# Nanobody variants against a mycobacterial DUF2694 protein

A surface that mixes exposed hydrophobic side chains with charged ones poses a chemical problem: a binder must cover the greasy parts without burying charges that lack partners. The site studied here, formed mainly by helices and loops of a DUF2694 domain-containing protein from Mycobacterium, was such a surface. All structures and outcomes below were computed rather than measured, and real binding may differ.

Target sequence: MADSDEQAASEPTIVECSADGTLLIEVDYSGEQVRVQLEPEAATWPMEVLADRIIRLHRLALMRARADRRLVENFGVSPTRGWPSHAEVDEYRRSAIDF

Starting nanobody: EVQLVESGGGLVQPGRSLTLSCAASGFTVSTNAMGWYRQAPGKQRELVAAITGSFTGVADSVKGRFTISRDNAKNSIYLQMNSLRPEDTALYYCAKLHDGGSDDPNNTEYNYWGQGTQVTVSS

Backbone model:
């Protein structure tokens, strides 16, 4: 009990960054968003492009948090409630993060 | 470049303890799933402990005896092995974990590995 209360500010997070470095999303391992960081060139994007890119990168971060937990908590064996593998995370990054 | 360097192995008597260390470079251990595998002679390599974030797991065969931990400042993970038995004799590997879409935790196609450190438990 005491150990879980003391480390909130230093708890590890998942950080995903776009390939061009313009956007960074950070989530905790429960999937809650911790930080969104935009480089100045992202401020010039149309709003729908910005929103779509944030959503895609956030989905990637959430997938990785779940894949990490799936592999660790049950060593990849069910029940995972349909959580992804690391291979599925990598495929999503390749197909969806073209920015 | 990703590098993993294991240390701390040795020859010990049954019932004794060892702590294995793994120093990582080229990536951050705190934002990746990390684990310890072992391979005994003539056996397949098996995952014995894993950590990501604040979540940990150990194989049933070592439950209650082995504990995995991480030191983020040193970019390192550790395996505390207590109550060692002869069947724990193996080459122990640190790994950056990545499953290939299999339900088999021993599917190691995409893992990054260290060189291994030998643990021998003998009376």
């Amino acid at each position: 009990m005491a150990d879980s209360d003391e480390q909130a500010a230093s708890e590890p997070t998942i950080v995903e960054c776009s390939a061009d470095g313009t956007l960074l999303i950070e989530v905790d391992y429960s999937g809650e968003q911790v930080r969104v960081q935009l480089e100045p060139e992202a401020a010039t994007w149309p709003m729908e492009v910005l929103a779509d890119r944030i959503i895609r990168l956030h989905r990637l971060a959430l997938m990785r948090a779940r894949a990490d937990r799936r592999l660790v908590e049950n060593f990849g064996v069910s029940p995972t409630r349909g959580w992804p593998s690391h291979a599925e995370v990598d495929e999503y990054r390749r197909s969806a993060i073209d920015f | 470049e990703v590098q993993l360097v294991e240390s701390g192995g040795g020859l010990v008597q049954p019932g004794r303890s060892l702590t294995l260390s793994c120093a990582a470079s080229g990536f951050t251990v705190s934002t990746n799933a990390m684990g310890w595998y072992r391979q005994a002679p003539g056996k397949q390599r098996e995952l014995v402990a894993a950590i990501t974030g604040s979540f940990t797991g150990v194989a049933d065969s070592v439950k209650g005896r082995f504990t995995i931990s991480r030191d983020n400042a040193k970019n390192s993970i550790y395996l505390q092995m207590n109550s060692l038995r002869p069947e724990d004799t193996a080459l122990y590997y640190c790994a950056k974990l990545h499953d290939g879409g299999s339900d088999d935790p021993n599917n190691t196609e995409y893992n990054y590995w260290g060189q291994g450190t030998q643990v021998t438990v003998s009376s």

Numbering runs sequentially along each chain, not by an antibody scheme. Every mutation was in the binder, whose binding loops are CDR1, CDR2 and CDR3. Each variant was built on and compared with the current lead, initially the starting nanobody.

Variant 1. The mutation T to A at position 56 shortened a CDR2 residue that grazed target V72. Modelled in complex with the target, the variant seemed a weaker binder and was dropped. It could not be placed reliably, leaving the cause unclear.

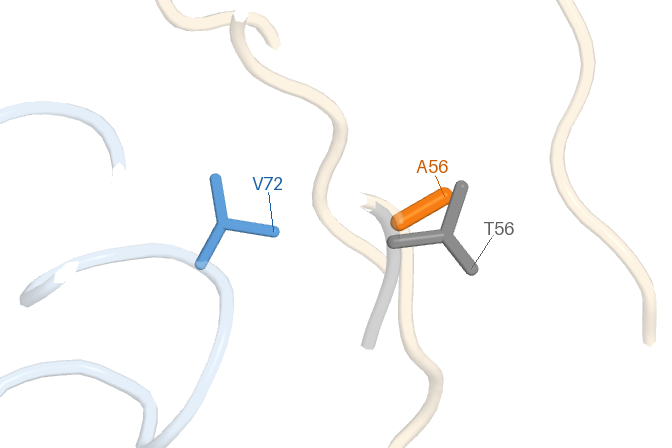
T to A at position 56 near target V72, overlaid on the earlier pose, with the old side chain gray, the new one orange and target residues blue. Only one of the repeated predictions is pictured each time, with dashes for its possible hydrogen bonds; the discussion ignores those that don't recur across predictions.

Variant 2. This combined S to F at position 30, G to T at position 53 and G to H at position 100. Binder S30 and G53 had brushed target P12 and Y29, and G100 had brushed target A87. The predicted effect was a reduction in binding. No dependable pose emerged to implicate any one of the larger side chains.

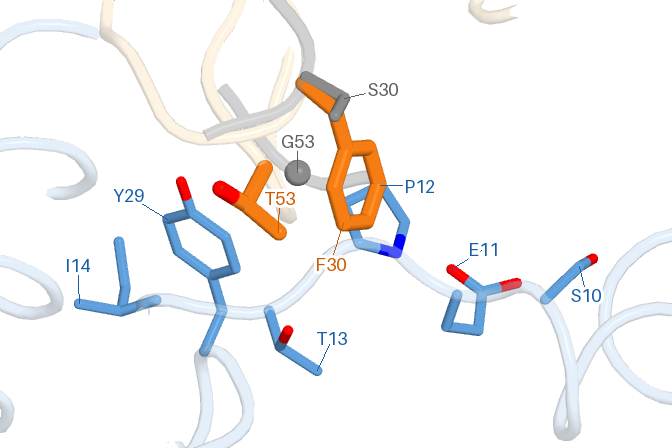
G to T at position 53 and S to F at position 30, overlaid on the earlier pose near target P12, I14 and Y29.

Variant 3. G to A at position 53 and S to T at position 54 altered residues skimming target E11, P12 and Y29, while P to G at position 105 removed a ring resting on target F75. According to the structural model, binding decreased. The new contacts were uncertain, though glycine may have loosened CDR3.

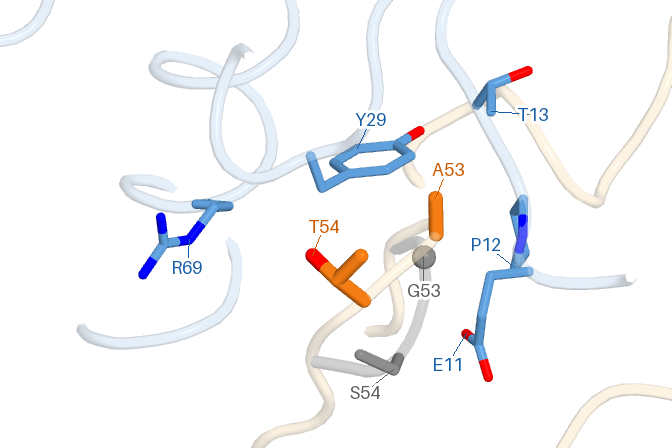
S to T at position 54 and G to A at position 53, overlaid on the earlier pose near target E11, P12 and Y29.

Variant 4. A to V at position 50 came with T to M at position 56. Both old residues met target V72, the threonine only faintly. Predicted affinity went down. Crowding was possible, but there was no trustworthy pose in which to check.

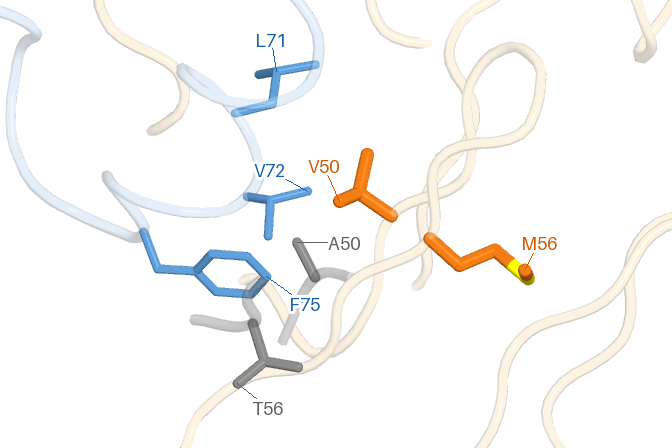
A to V at position 50 and T to M at position 56, with target L71, V72 and F75.

Variant 5. G to Y at position 100 put an aromatic ring where glycine had lightly met target A87. The binder's predicted hold was weaker, and its placement uncertain. This stretch of CDR3 may need glycine's small size or flexibility.

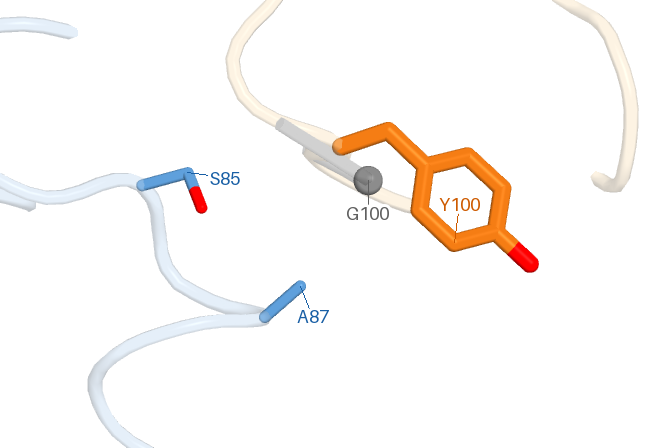
G to Y at position 100, with target S85 and A87.

Variant 6. G to N at position 53, at the fringe of target P12 and Y29, accompanied D to Q at position 103, where aspartate formed a salt bridge with target R70. The target was predicted to be engaged less well than by the current lead. Losing the charge may have mattered, but the pose was too doubtful to say.

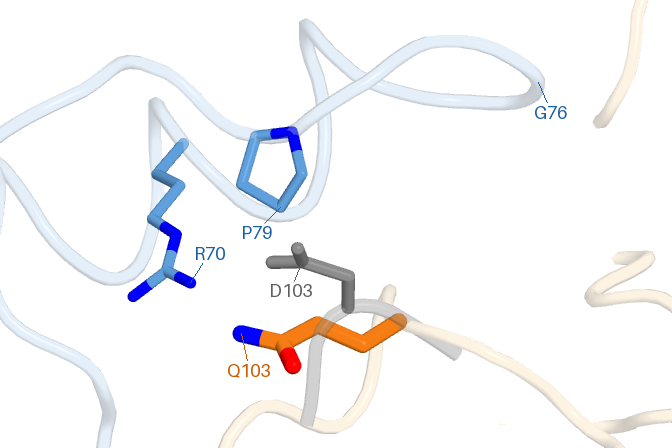
D to Q at position 103, with target R70, G76 and P79.

Variant 7. A to L at position 33 enlarged a CDR1 residue lying against target D68. In the modelled complex the variant seemed a stronger binder, and it became the current lead. Leucine kept that contact and reached target L71, probably burying more hydrophobic surface. The pose shifted, bringing binder A59 onto target F75 while some contacts loosened, including binder L97 with target L71.

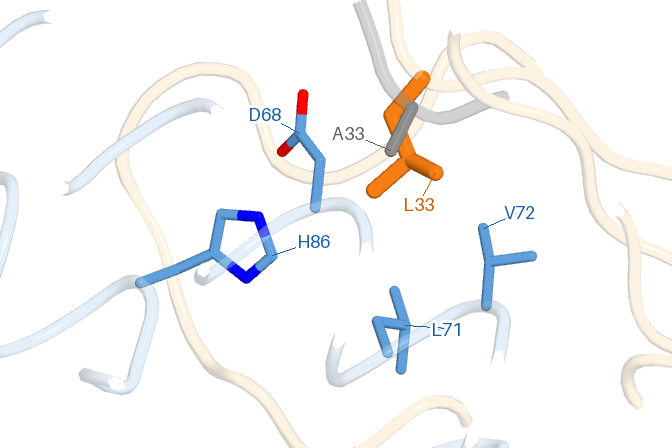
A to L at position 33, with target D68, L71, V72 and H86.

Variant 8. The mutations were S to W at position 54, F to L at position 55 and L to I at position 97. Binder F55 had leaned on target Y29 and R69, while S54 and L97 had grazed target P12 and L71, respectively. The computed effect was an improvement, and all three were carried forward. In a shifted pose, W54 covered target P12 and Y29, L55 added target D68 and V72, and I97 made no steady contact. Binder D99 also gained a salt bridge to target R70. Broader CDR2 packing plausibly helped, although no mutation was isolated.

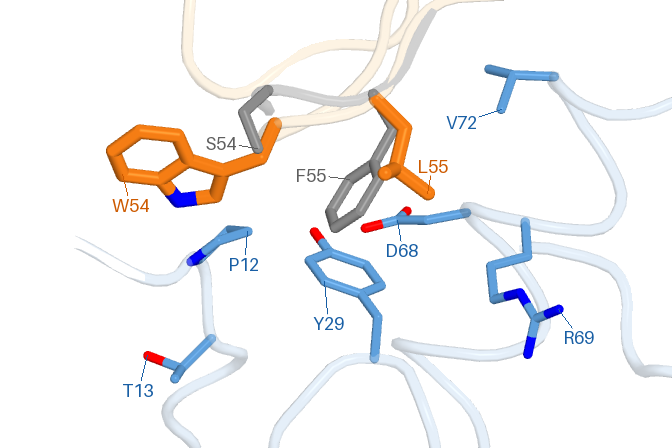
F to L at position 55 and S to W at position 54 near target P12, Y29, D68 and V72, with the old binder overlaid on the new pose.

Variant 9. G to A at position 57, G to A at position 100 and G to S at position 101 replaced glycines with marginal contacts: the first with target V72 and F75, the others around target R70, S85 and A87. The model indicated a large decrease in binding. Although A57 settled against target V72 and F75 and the A100 backbone hydrogen-bonded to target S85, binder T52 and P105 lost packing contacts. The glycines perhaps allowed backbone shapes that other residues resist.

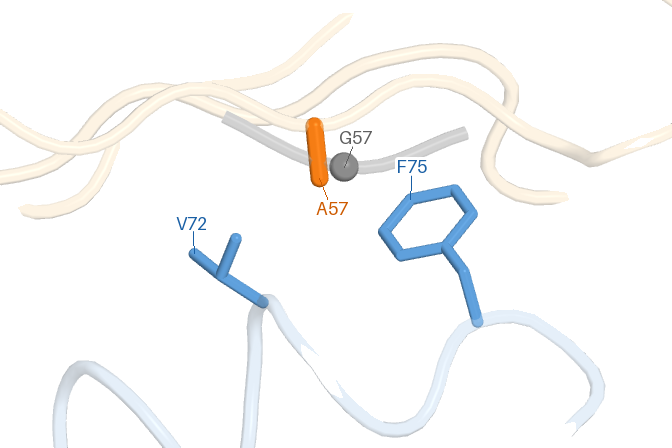
G to A at position 57, with target V72 and F75.

Variant 10. This joined L to V at position 33, L to Y at position 55 and P to L at position 105. The old residues touched, respectively, target L71 and H86; target Y29, D68, R69 and V72; and target F75. Predicted affinity fell sharply. V33 and Y55 kept the same partners while L105 moved to target L71, so the contacts did not readily explain the fall.

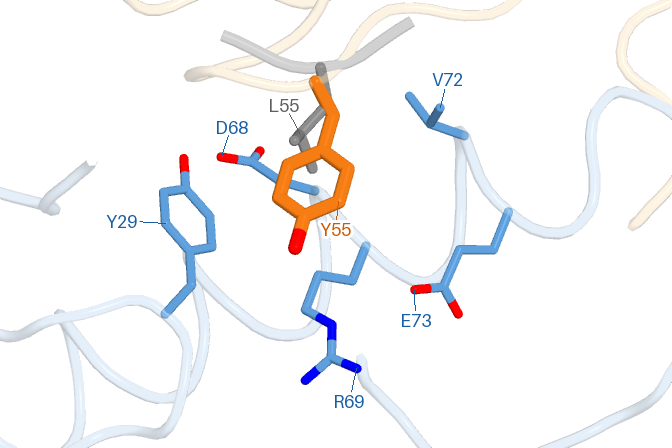
L to Y at position 55, with target Y29, D68, R69 and V72.

Variant 11. A to P at position 50 was paired with G to S at position 53. The alanine had only skimmed target V72 and F75, and the glycine target Y29. The binder's predicted hold was much stronger, making this the current lead. P50 nestled against target L71, V72 and F75, S53 brushed target I14 and D68, and binder W54 gained target T13, I14 and D28. Proline's nonpolar ring likely suited the hydrophobic patch, but either mutation could have helped seat the tryptophan.

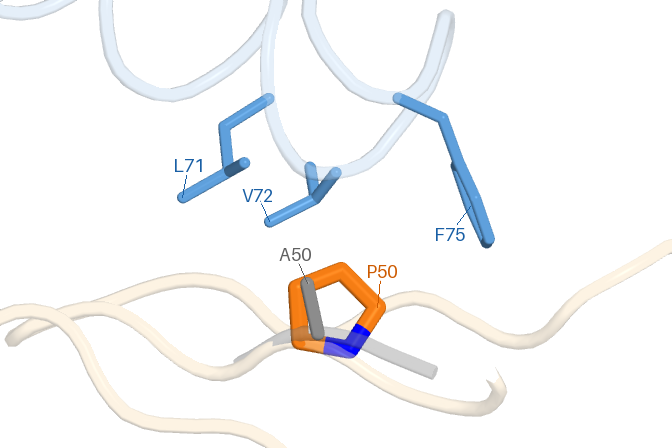
A to P at position 50, with target L71, V72 and F75.

Variant 12. L to D at position 55 put a charge where leucine contacted target Y29, D68, R69 and V72, and P to L at position 105 replaced a proline now resting on target V77. Modelled engagement was far worse than with the current lead. D55 met target P12, Y29 and V72, and L105 met target L71, F75 and G76, but binder W54 lost target P12, D28 and Y29. A carboxylate near target D68 may have been unfavorable, though the proline replacement could also have contributed.

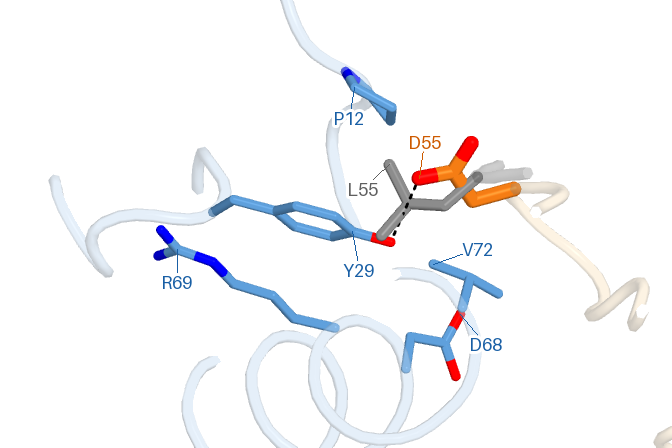
L to D at position 55, with target P12, Y29, D68 and V72.

Variant 13. T to K at position 52 came with D to S at position 99. The threonine lay against target D68, while the aspartate paired with target R70 and hydrogen-bonded to target H86 and A87. As modelled, the variant seemed a much weaker binder. The pose shifted, and K52 formed a salt bridge with target D68, but S99 only grazed target L71 and H86. The new charge pair apparently could not replace the lost polar network.

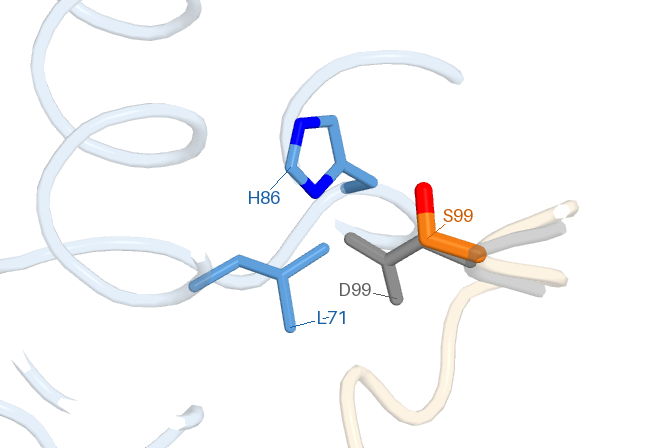
D to S at position 99 near target L71 and H86, with the old binder overlaid on the new pose.

Variant 14. V to G at position 58 removed a side chain that scarcely reached target F75. The expected effect was a large reduction in binding. Glycine kept the faint contact, but binder W54 lost its packing with target D28 and A65 and its hydrogen bond to target D68. Valine probably helped indirectly, by supporting the shape of CDR2.

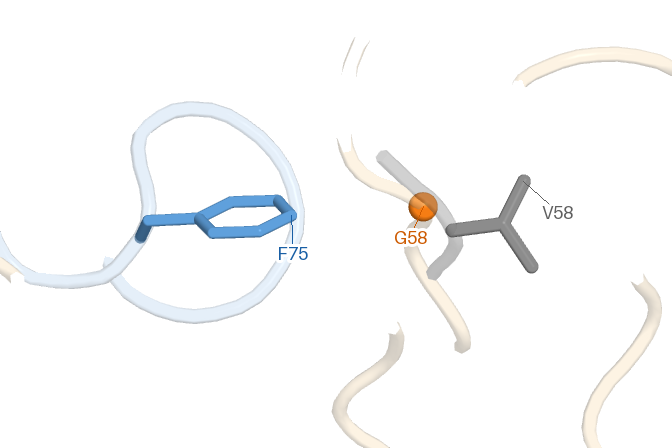
V to G at position 58, with target F75.

Variant 15. G to N at position 57 and G to S at position 101 changed residues in glancing contact with target V72 and S85, respectively. According to the model, binding decreased. N57 hydrogen-bonded to the target V72 backbone and met target F75, while S101 stayed peripheral. However, the pose shifted, separating binder P50 from target L71 and costing W54 its packing with target T13 and I14. Those losses may have outweighed the gains.

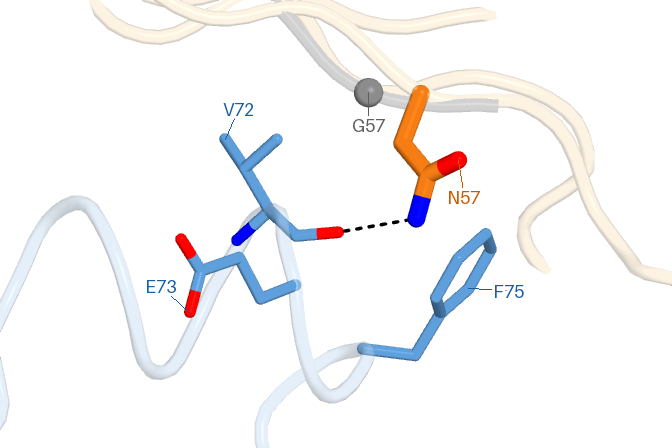
G to N at position 57, with target V72, E73 and F75.

Variant 16. L to D at position 33 charged a residue touching target L71 and H86, and D to E at position 99 lengthened the partner of target R70, H86 and A87. Predicted affinity dropped steeply, and no reliable pose remained. Either a charge against hydrophobic surface or disturbed hydrogen-bond geometry could have been responsible.

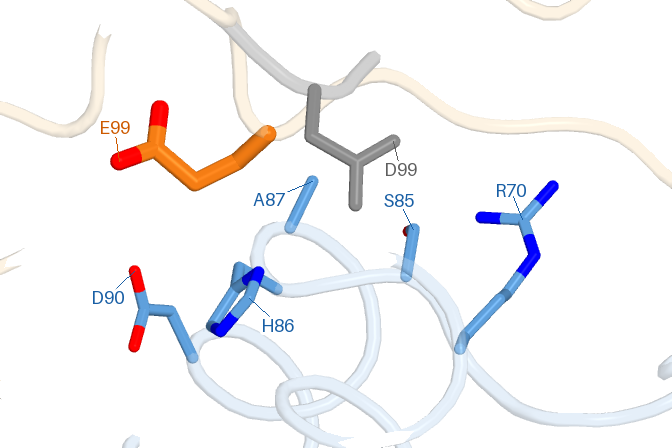
D to E at position 99, with target R70, S85, H86 and A87.

Variant 17. W to F at position 54 shrank a side chain that spanned target P12, T13, I14, D28, Y29 and A65 and hydrogen-bonded to target D68. The binder's computed hold was weaker. F54 contacted only target I14 and R64, suggesting that tryptophan's breadth and ring NH suited this site better than aromatic character alone.

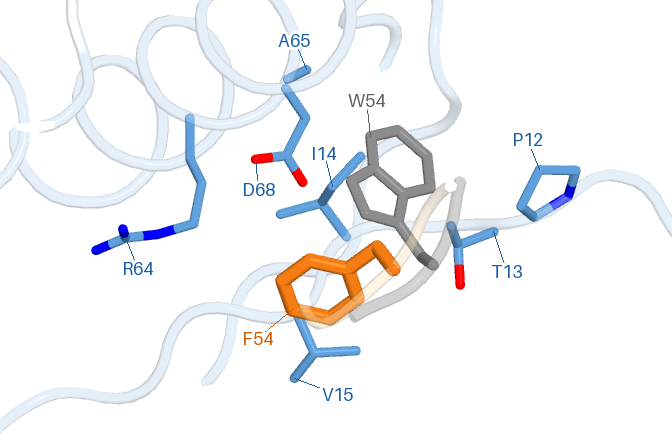
W to F at position 54, with target P12, I14, R64 and D68.

Variant 18. D to Y at position 99 replaced the aspartate linked to target R70, S85, H86 and A87. The target was predicted to be engaged worse than by the current lead. Tyrosine merely rested against target H86, and losing the salt bridge and hydrogen bonds was the likely cause.

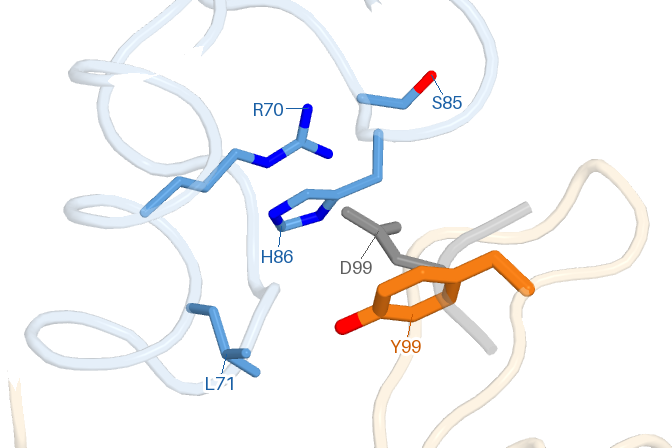
D to Y at position 99, with target R70, L71, S85 and H86.

The best design overall was variant 11, which carried L33, P50, S53, W54, L55 and I97 from variants 7, 8 and 11. It had a confidently modelled interface and was predicted to bind far better than the starting nanobody.

Final sequence: EVQLVESGGGLVQPGRSLTLSCAASGFTVSTNLMGWYRQAPGKQRELVAPITSWLTGVADSVKGRFTISRDNAKNSIYLQMNSLRPEDTALYYCAKIHDGGSDDPNNTEYNYWGQGTQVTVSS

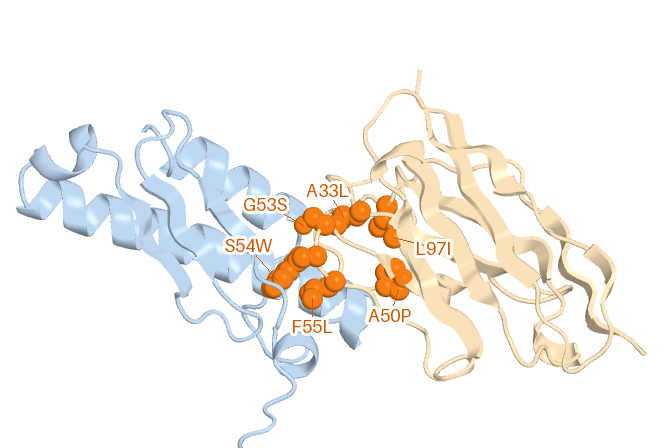
The whole final complex, with the target pale blue, the binder pale orange and side chains that differ from the start as orange spheres.

For this target, the predictions favored broad hydrophobic coverage alongside a polar anchor. Binder L33 and P50, with L47 and A59, supplied nonpolar side chains for the patch at target L71, V72 and F75. Tryptophan at position 54 spanned the surface around target I14 and Y29 and hydrogen-bonded to target D68, with leucine beside it at position 55. Aspartate at position 99 supplied the anchor, pairing with target R70 and the backbone of target H86 and A87. Single mutations supported the choices at binder positions 33, 54, 58 and 99, whereas those at 50 and 55 rested on combined changes.

The predictions also favored keeping binder V58, P105 and the glycines at 57, 100 and 101. They argued against acidic residues at 33 or 55, although these were never tested alone, and against adding a contact at the expense of those made by binder W54 or D99.